Shaping a nanobody against a DUF1652 domain-containing protein

How can one binder suit a surface that mixes charged, polar and oily groups? This site on a DUF1652 domain-containing protein spreads all three across helix, strands and loops. Covering oily groups generally pays, while burying polar ones carries a cost unless new partners replace the displaced water.

Target sequence: MNAPLRVNEALLIADHAFEPFQCVAWDAPNGTGELSLAVIDRTSTRIGAKQVSSRIYSDPAQWASLIEEVRAELCEKGYDLQPWSMPK

Starting nanobody: QVQLVESGGALVQPGGSLRLSCAASGRTSSILAVRWYRQAPGKEREWVAYINLQGGITLYEDSVKGRFTISRDDARNTVYLQMNSLKPEDTAVYYCAALVPEDNDVYNYWGQGTQVTVSS

Here is the predicted structure of the unmutated complex.
């Protein structure tokens, strides 16, 4: 069974999904309840960014798809990421 | 505006311990994460440890795992780096940096650094 993710569970998943880089999140300034995500490299440069709605990050399948999309974008830019898969 | 002040750097013998402090002031409630970096003479600044202040997740550079621990004290707006089993290669100026959101971006605020020297 794939219960919806709580926001803290979704963030924990994202924190591990972009190693060795760090992921941070905050409330989007547009007041919609969306989260802004940023991936930060070891030199403190923002190398990726996304805004995401709760419909996406609360759904394990959609969250996994969005994370894989961001990972693919980073790899295309030449960043080397640790292997990752969606936790069960 | 966020200001960071590091303290706690000292001369210690190999195998010794130190605790560094990163005291934050200003708009401290906006800080998303704090990172520790270090820079040895003639070397590039390297990442050491990270704490996500929202979820408490910590990450460490491989060379310090098991020896260093990053933690926070919300009441004092301070992040600590506990350094145990210190080695001469840990000698460096240690910096903390805060990641702070502003509009649609995230910015780094840096402290001035504190010197750690590990030698007999």
């Amino acid at each position: 069974m794939n219960a919806p993710l709580r926001v803290n569970e979704a963030l924990l998943i994202a924190d591990h999904a972009f190693e060795p880089f760090q992921c941070v999140a905050w409330d989007a300034p547009n007041g919609t309840g969306e989260l802004s995500l940023a991936v930060i490299d070891r030199t403190s440069t923002r190398i990726g960014a996304k805004q995401v709605s709760s419909r996406i990050y609360s759904d394990p399948a959609q969250w996994a798809s969005l994370i894989e999309e961001v990972r693919a974008e980073l790899c295309e830019k030449g960043y080397d990421l640790q292997p990752w898969s969606m936790p069960k | 505006q966020v200001q960071l002040v590091e303290s706690g750097g000292a001369l210690v013998q190999p195998g010794g311990s130190l605790r560094l402090s990163c005291a934050a002031s200003g708009r401290t409630s906006s800080i998303l994460a704090v990172r520790w970096y270090r820079q040895a003479p003639g070397k590039e600044r390297e990442w050491v440890a990270y704490i996500n202040l929202q979820g408490g997740i910590t990450l460490y550079e491989d060379s310090v795992k098991g020896r260093f621990t990053i933690s926070r004290d919300d009441a004092r707006n301070t992040v600590y780096l506990q350094m145990n089993s210190l080695k001469p290669e840990d000698t460096a100026v240690y910096y903390c940096a805060a990641l702070v959101p502003e509009d649609n971006d995230v910015y780094n605020y840096w402290g001035q650094g504190t010197q750690v020297t590990v030698s007999s």

All structures and binding effects here are computed, not measured. Residues are numbered sequentially along each chain, without an antibody scheme. Every round mutates the running best nanobody and is judged against it.

Problem: Say we engineer Ile57Thr into the binder's CDR2 loop. Gain, loss, or no real change in predicted binding?

Solution: A predicted gain. Isoleucine rests against Leu12 and Asp15 on the target's helix. Threonine lies against target Asp15 and His16 and hydrogen-bonds to Asp15, whose carboxylate probably prefers a hydroxyl neighbor to plain hydrocarbon. This becomes the running best.

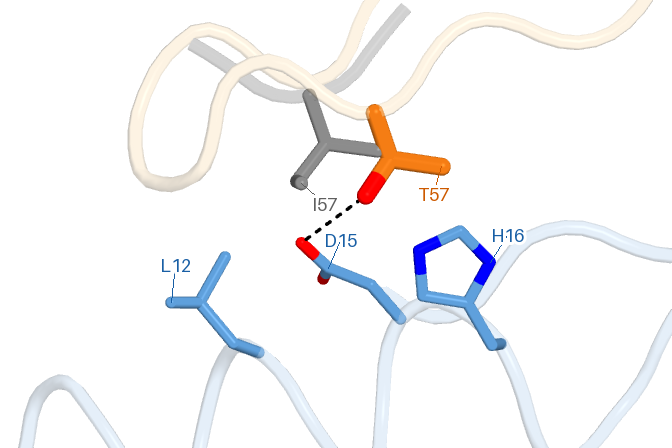
Ile57Thr beside target Leu12, Asp15 and His16, with the old side chain gray, the new one orange and target residues blue. Only one of the repeated predictions is pictured each time, with dashes for its possible hydrogen bonds; the text follows the consensus of the predictions, so the two can differ.

Problem: Any binding penalty from Leu99Phe in CDR3?

Solution: Yes, a large predicted penalty. Leucine only grazes Val24 and Ile40 on the target's strands. The phenylalanine variant cannot be placed reliably on the target, so contacts offer no explanation. Leucine stays.

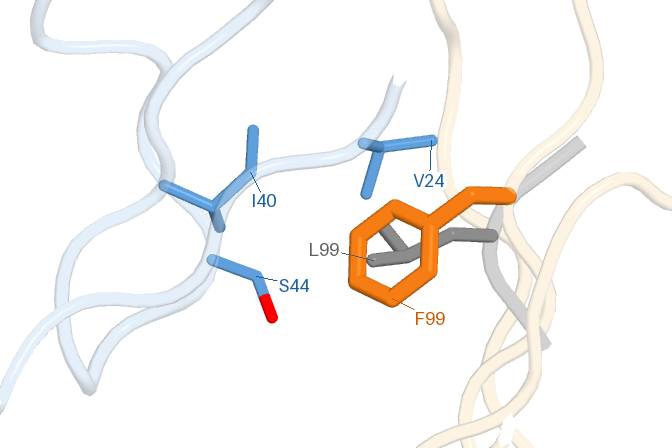
Leu99Phe with target Val24, Ile40 and Ser44.

Problem: Choose one label for Arg35Tyr in CDR1 with Asp105Gly in CDR3: beneficial, detrimental, or neutral.

Solution: Strongly detrimental, by prediction. Binder Arg35 hydrogen-bonds to target Gln22, Ser44 and the Asp41 backbone, while binder Asp105 forms a salt bridge with target Arg46. Replacing both leaves no trustworthy bound structure. Either mutation could be responsible, and neither is kept.

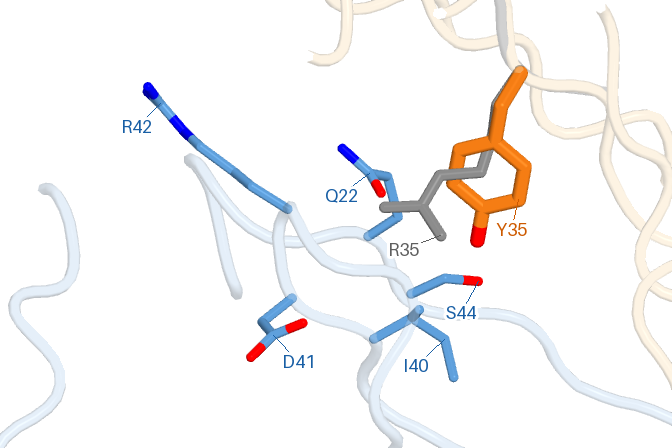
Arg35Tyr, laid onto the earlier design's pose, with target Gln22, Ile40, Asp41, Arg42 and Ser44.

Problem: Would Arg35Glu, together with Asn52Gly in CDR2, disrupt binding to the target?

Solution: Yes, predicted binding is severely disrupted. The pair reverses the charge facing target Gln22 and Ser44 and removes the amide that bonds to target Asp15 and the Cys23 backbone. No dependable arrangement emerges, and the effects cannot be separated. Both are dropped.

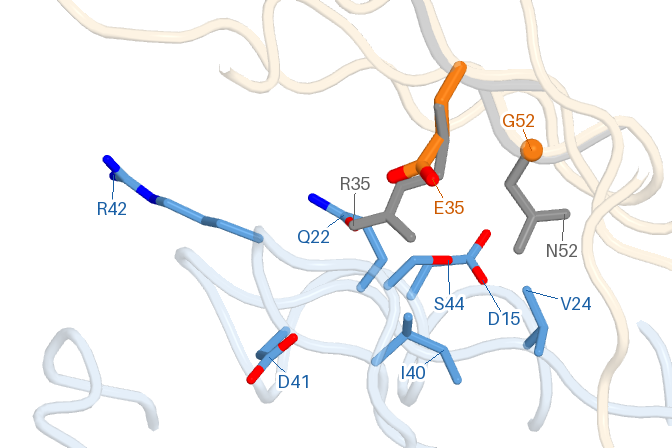
Arg35Glu and Asn52Gly, laid onto the earlier design's pose, with target residues including Asp15, Gln22, Asp41 and Ser44.

Problem: Say we put Val106Leu and Asn108Asp into CDR3. Gain, loss, or no real change?

Solution: A computed gain. Valine touches target Trp26, whereas the longer leucine also reaches target Val24 and Arg46. Aspartate keeps asparagine's hydrogen bond to target Ser44. Elsewhere, binder Leu99 settles against target Val24, and the backbone of binder Thr57 bonds to target Asp15. Fuller hydrophobic coverage may help, though neither mutation is tested alone. Both join the running best.

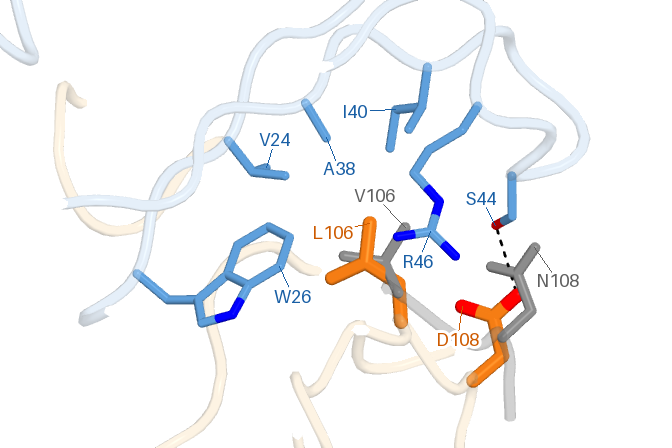
Val106Leu and Asn108Asp with target Val24, Trp26, Ala38, Ile40, Ser44 and Arg46.

Problem: Any binding penalty from Gly55Thr with Thr57Ser in CDR2?

Solution: None; the prediction is a bonus. Glycine hardly reaches the helix, but threonine nestles against target Leu11, Leu12 and Asp15 and hydrogen-bonds to Asp15. Serine keeps a hydrogen bond to that aspartate while giving up target His16. Threonine's methyl and hydroxyl plausibly suit this half-oily, half-charged patch, although the credit belongs to the pair. Both are carried forward.

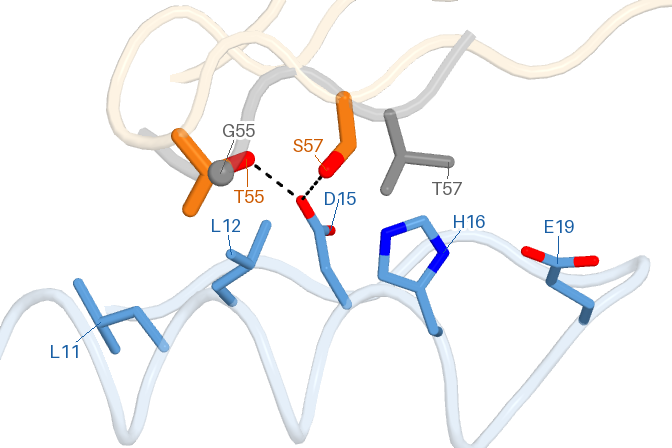
Gly55Thr and Thr57Ser with target Leu11, Leu12, Asp15, His16 and Glu19.

Problem: Choose one label for Leu99Asp: beneficial, detrimental, or neutral.

Solution: Detrimental to modelled binding. Leucine now lies against target Val24 and Ile40, which aspartate scarcely reaches. The binder's framework Tyr37 also loses its bond to the target's Arg42 backbone. A short, charged side chain seems a poor cover for these oily residues, and leucine stays.

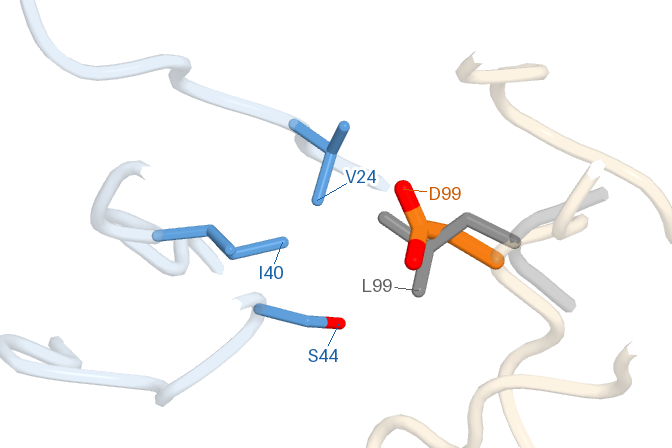
Leu99Asp with target Val24, Ile40 and Ser44.

Problem: Would Leu32Ile in CDR1 disrupt binding?

Solution: Yes, binding is predicted to weaken. Leucine spans target Val24 and Trp26, but isoleucine meets only Val24, and binder Leu99 loses its own contact with that valine. These isomers differ in where they branch, so shape appears to matter beyond oiliness. The mutation is dropped.

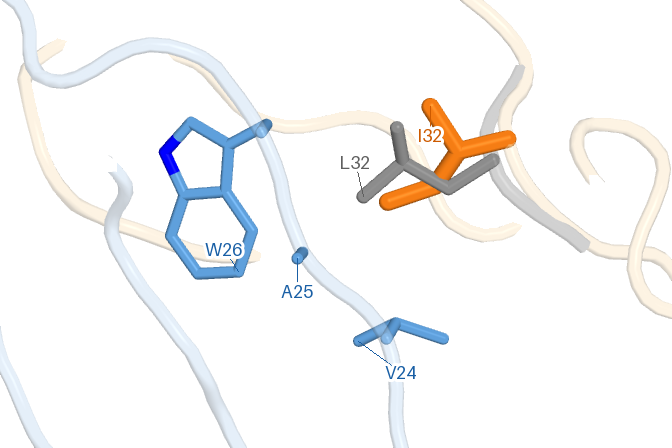
Leu32Ile with target Val24, Ala25 and Trp26.

Problem: Say we introduce Asp105Glu. Gain, loss, or no real change?

Solution: No real change is predicted. In the running best, the aspartate only brushes target Arg46, and the longer glutamate does likewise. A backbone hydrogen bond from binder Asp103 to target Trp26 disappears without evident cost. The running best stands.

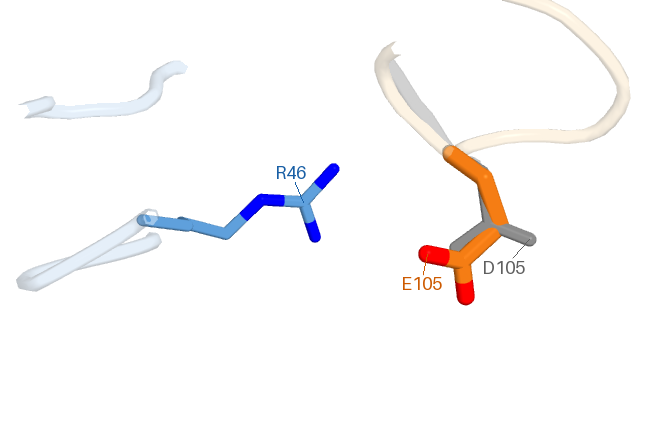
Asp105Glu with target Arg46.

Problem: Any binding penalty from Asp103Phe in CDR3?

Solution: None is predicted, and no bonus either. Both residues bond to target Trp26 through their own backbone, which probably explains why such different side chains are interchangeable. Aspartate is retained.

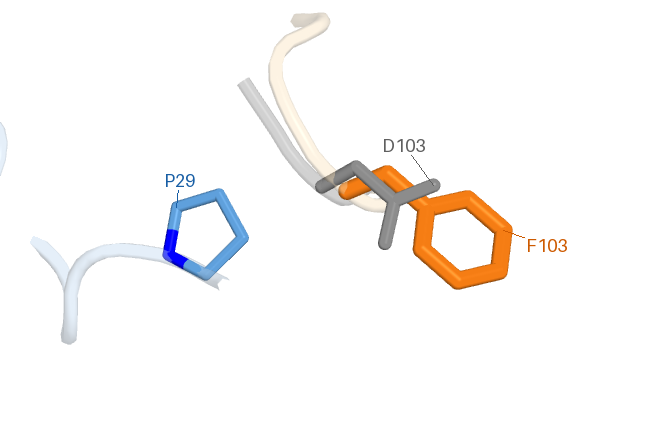
Asp103Phe with target Pro29.

Problem: Choose one label for Leu32His with Arg35Pro: beneficial, detrimental, or neutral.

Solution: Detrimental, by a wide predicted margin. Histidine keeps target Trp26 but loses Val24, and proline cannot supply arginine's hydrogen bonds to target Gln22 and Ser44. Binder Tyr37, Asn52 and Gln54 all lose bonds to the target's backbone, despite some new packing elsewhere. This suggests a broadly shifted interface, attributable to neither mutation alone. Both are discarded.

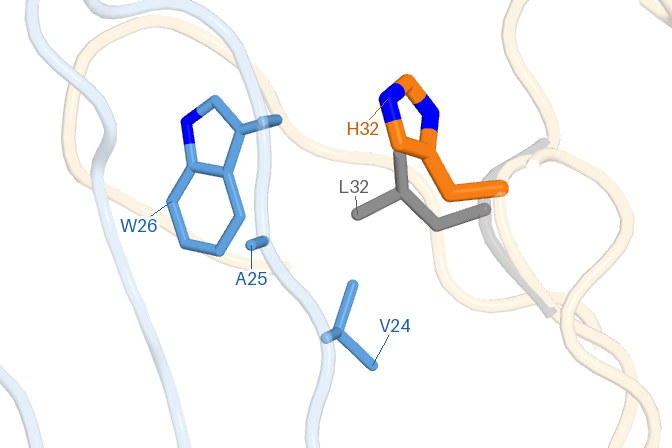
Leu32His with target Val24, Ala25 and Trp26.

Problem: Would Val100Ile with Leu106Phe in CDR3 disrupt binding?

Solution: Yes, computed binding suffers. Binder position 100 makes no lasting target contact either way. Phenylalanine at 106 keeps target Ile40 but trades Val24 and Trp26 for Ala38 and Arg46, and the backbone of binder Asn104 lets go of that arginine. Leaving the oily patch is a plausible cause, though this round does not isolate it. Neither mutation is kept.

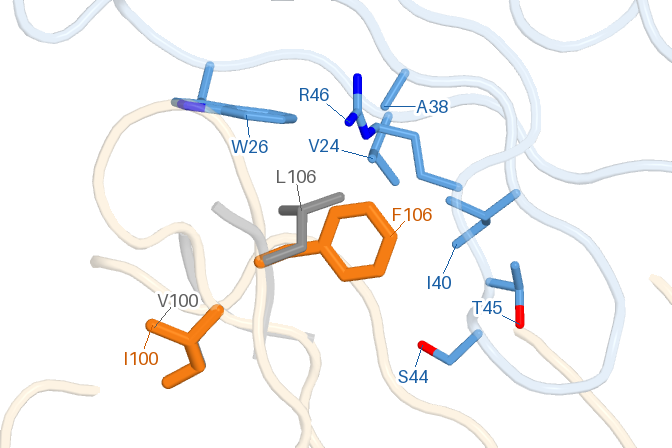
Val100Ile and Leu106Phe with target residues including Val24, Trp26, Ala38, Ile40 and Arg46.

Problem: Say we engineer Tyr50Arg into CDR2. Gain, loss, or no real change?

Solution: No real change in modelled binding. Both residues lean on target Gln22, but arginine exchanges a hydrogen bond to the target's Cys23 backbone for a salt bridge with Asp15. Binder Leu59 picks up target Pro20, while binder Thr55 loses packing against Asp15. The trades seem to cancel, and tyrosine stays.

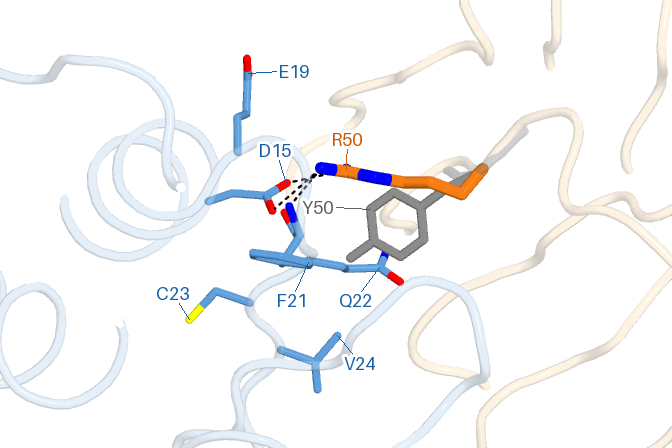
Tyr50Arg with target Asp15, Glu19, Phe21, Gln22, Cys23 and Val24.

Problem: Any binding penalty from Arg35Leu with Tyr50His?

Solution: No computed penalty, and no bonus. Leucine gives up arginine's bonds to target Gln22 and Ser44 and finds no steady partner. However, histidine bonds to Gln22 in place of tyrosine's link to the target's Cys23 backbone, and binder Tyr37 bonds to the Ser44 backbone. These neighbors may be compensating for arginine. The running best is unchanged.

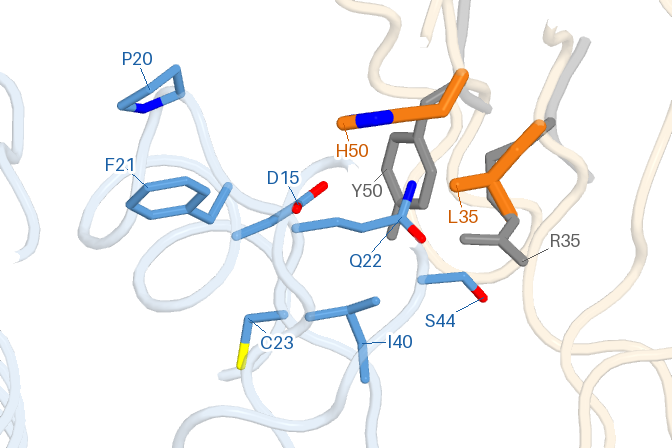
Arg35Leu and Tyr50His with target residues including Pro20, Gln22, Cys23 and Ser44.

Problem: Choose one label for Ser57Gly with Leu99Asp: beneficial, detrimental, or neutral.

Solution: Detrimental in the prediction. Glycine forfeits serine's hydrogen bond to target Asp15, and aspartate again falls away from target Val24 and Ile40. Since Leu99Asp is unfavorable alone, the cost of losing serine remains unclear. Neither is adopted.

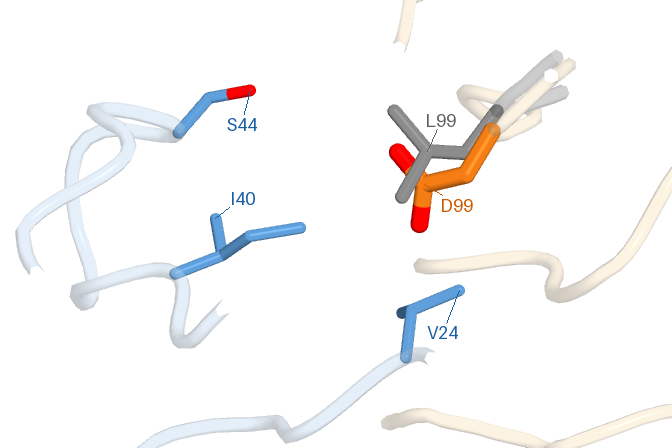
Leu99Asp with target Val24, Ile40 and Ser44.

Problem: Would Arg35His disrupt binding to the target?

Solution: Yes, weaker binding is expected. Histidine only skims target Gln22 and Ser44, apparently too short to reproduce arginine's hydrogen bonds, and no neighbor takes them over. Binder Tyr50 also loses its bond to the target's Cys23 backbone, and binder Leu59 leaves target Glu19. Arginine stays.

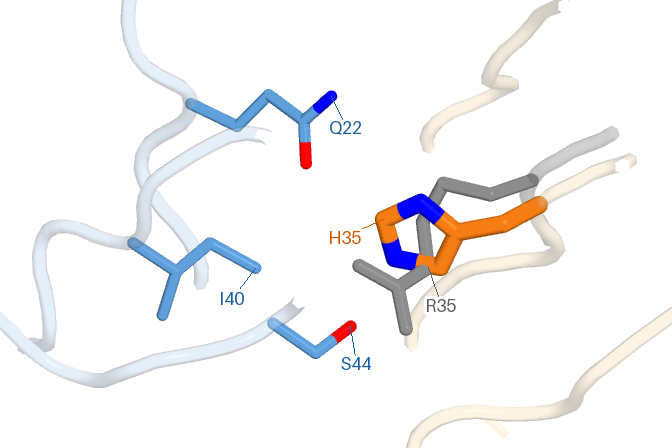
Arg35His with target Gln22, Ile40 and Ser44.

Problem: Say we introduce Leu99Tyr. Gain, loss, or no real change?

Solution: No real change is computed. Tyrosine leaves target Val24, keeps Ile40, and both touches and hydrogen-bonds to Gln22. Binder Tyr37 gains a bond to target Ser44, while binder Asn104 loses its link to target Arg46. The hydroxyl may explain why this ring is tolerated when phenylalanine, tried in an earlier background, is not. Leucine is retained.

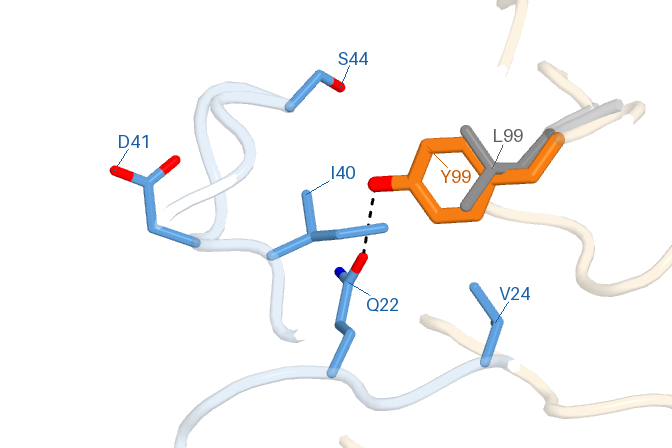
Leu99Tyr with target Gln22, Val24, Ile40, Asp41 and Ser44.

Problem: Any binding penalty from Leu99His?

Solution: Yes, a heavy predicted penalty. Histidine keeps target Ile40 but loses Val24 without gaining tyrosine's bond to Gln22. Binder Arg35 switches from target Ser44 to the Asp41 backbone, and binder Asn52 releases the target's Cys23 backbone. An unpartnered polar ring may unsettle the surrounding network. The mutation is dropped.

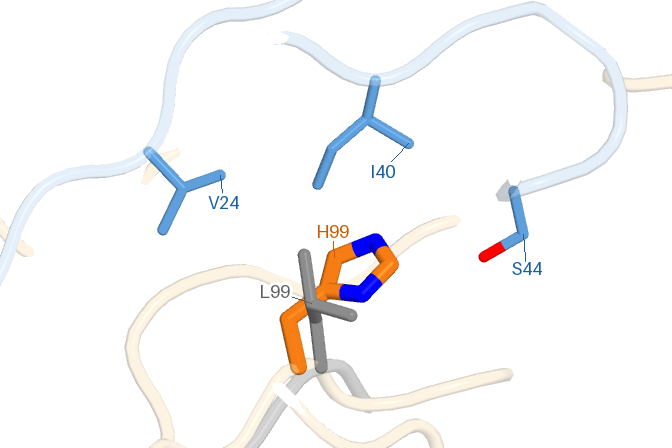
Leu99His with target Val24, Ile40 and Ser44.

The overall best is the design from the sixth round, carrying Gly55Thr, Ile57Ser (by way of threonine), Val106Leu and Asn108Asp. It is predicted to bind far better than the start, with moderate confidence in the modelled interface.

Final nanobody: QVQLVESGGALVQPGGSLRLSCAASGRTSSILAVRWYRQAPGKEREWVAYINLQTGSTLYEDSVKGRFTISRDDARNTVYLQMNSLKPEDTAVYYCAALVPEDNDLYDYWGQGTQVTVSS

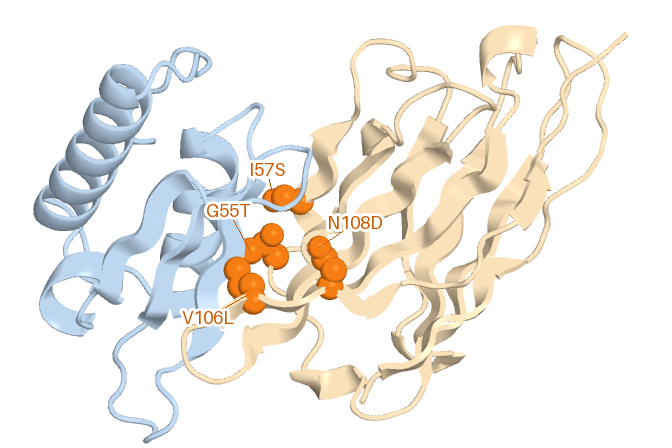
The whole final complex, with the target pale blue, the binder pale orange and side chains that differ from the start as orange spheres.

What does this target want from a binder? At its helix, the predictions favor small hydrogen-bonding side chains: binder Asn52, Thr55 and Ser57 surround target Asp15, with the threonine also covering target Leu11 and Leu12. Over the strand patch of target Val24, Trp26 and Ile40, they favor leucines at binder positions 32, 99 and 106, with tyrosine tolerated at 99.

They also favor hydrogen-bond partners for target Gln22 and Ser44, supplied by binder Arg35 and, for the serine, Asp108 as well. Leucine with histidine at binder positions 35 and 50 is a comparable alternative. Positions 50, 103 and 105 each accept the single substitution tried.

The predictions argue against isoleucine at binder position 32, against phenylalanine, aspartate or histidine at 99, and against removing Arg35 without replacing its hydrogen bonds. Phenylalanine at 106, tested only in a pair, also warrants caution.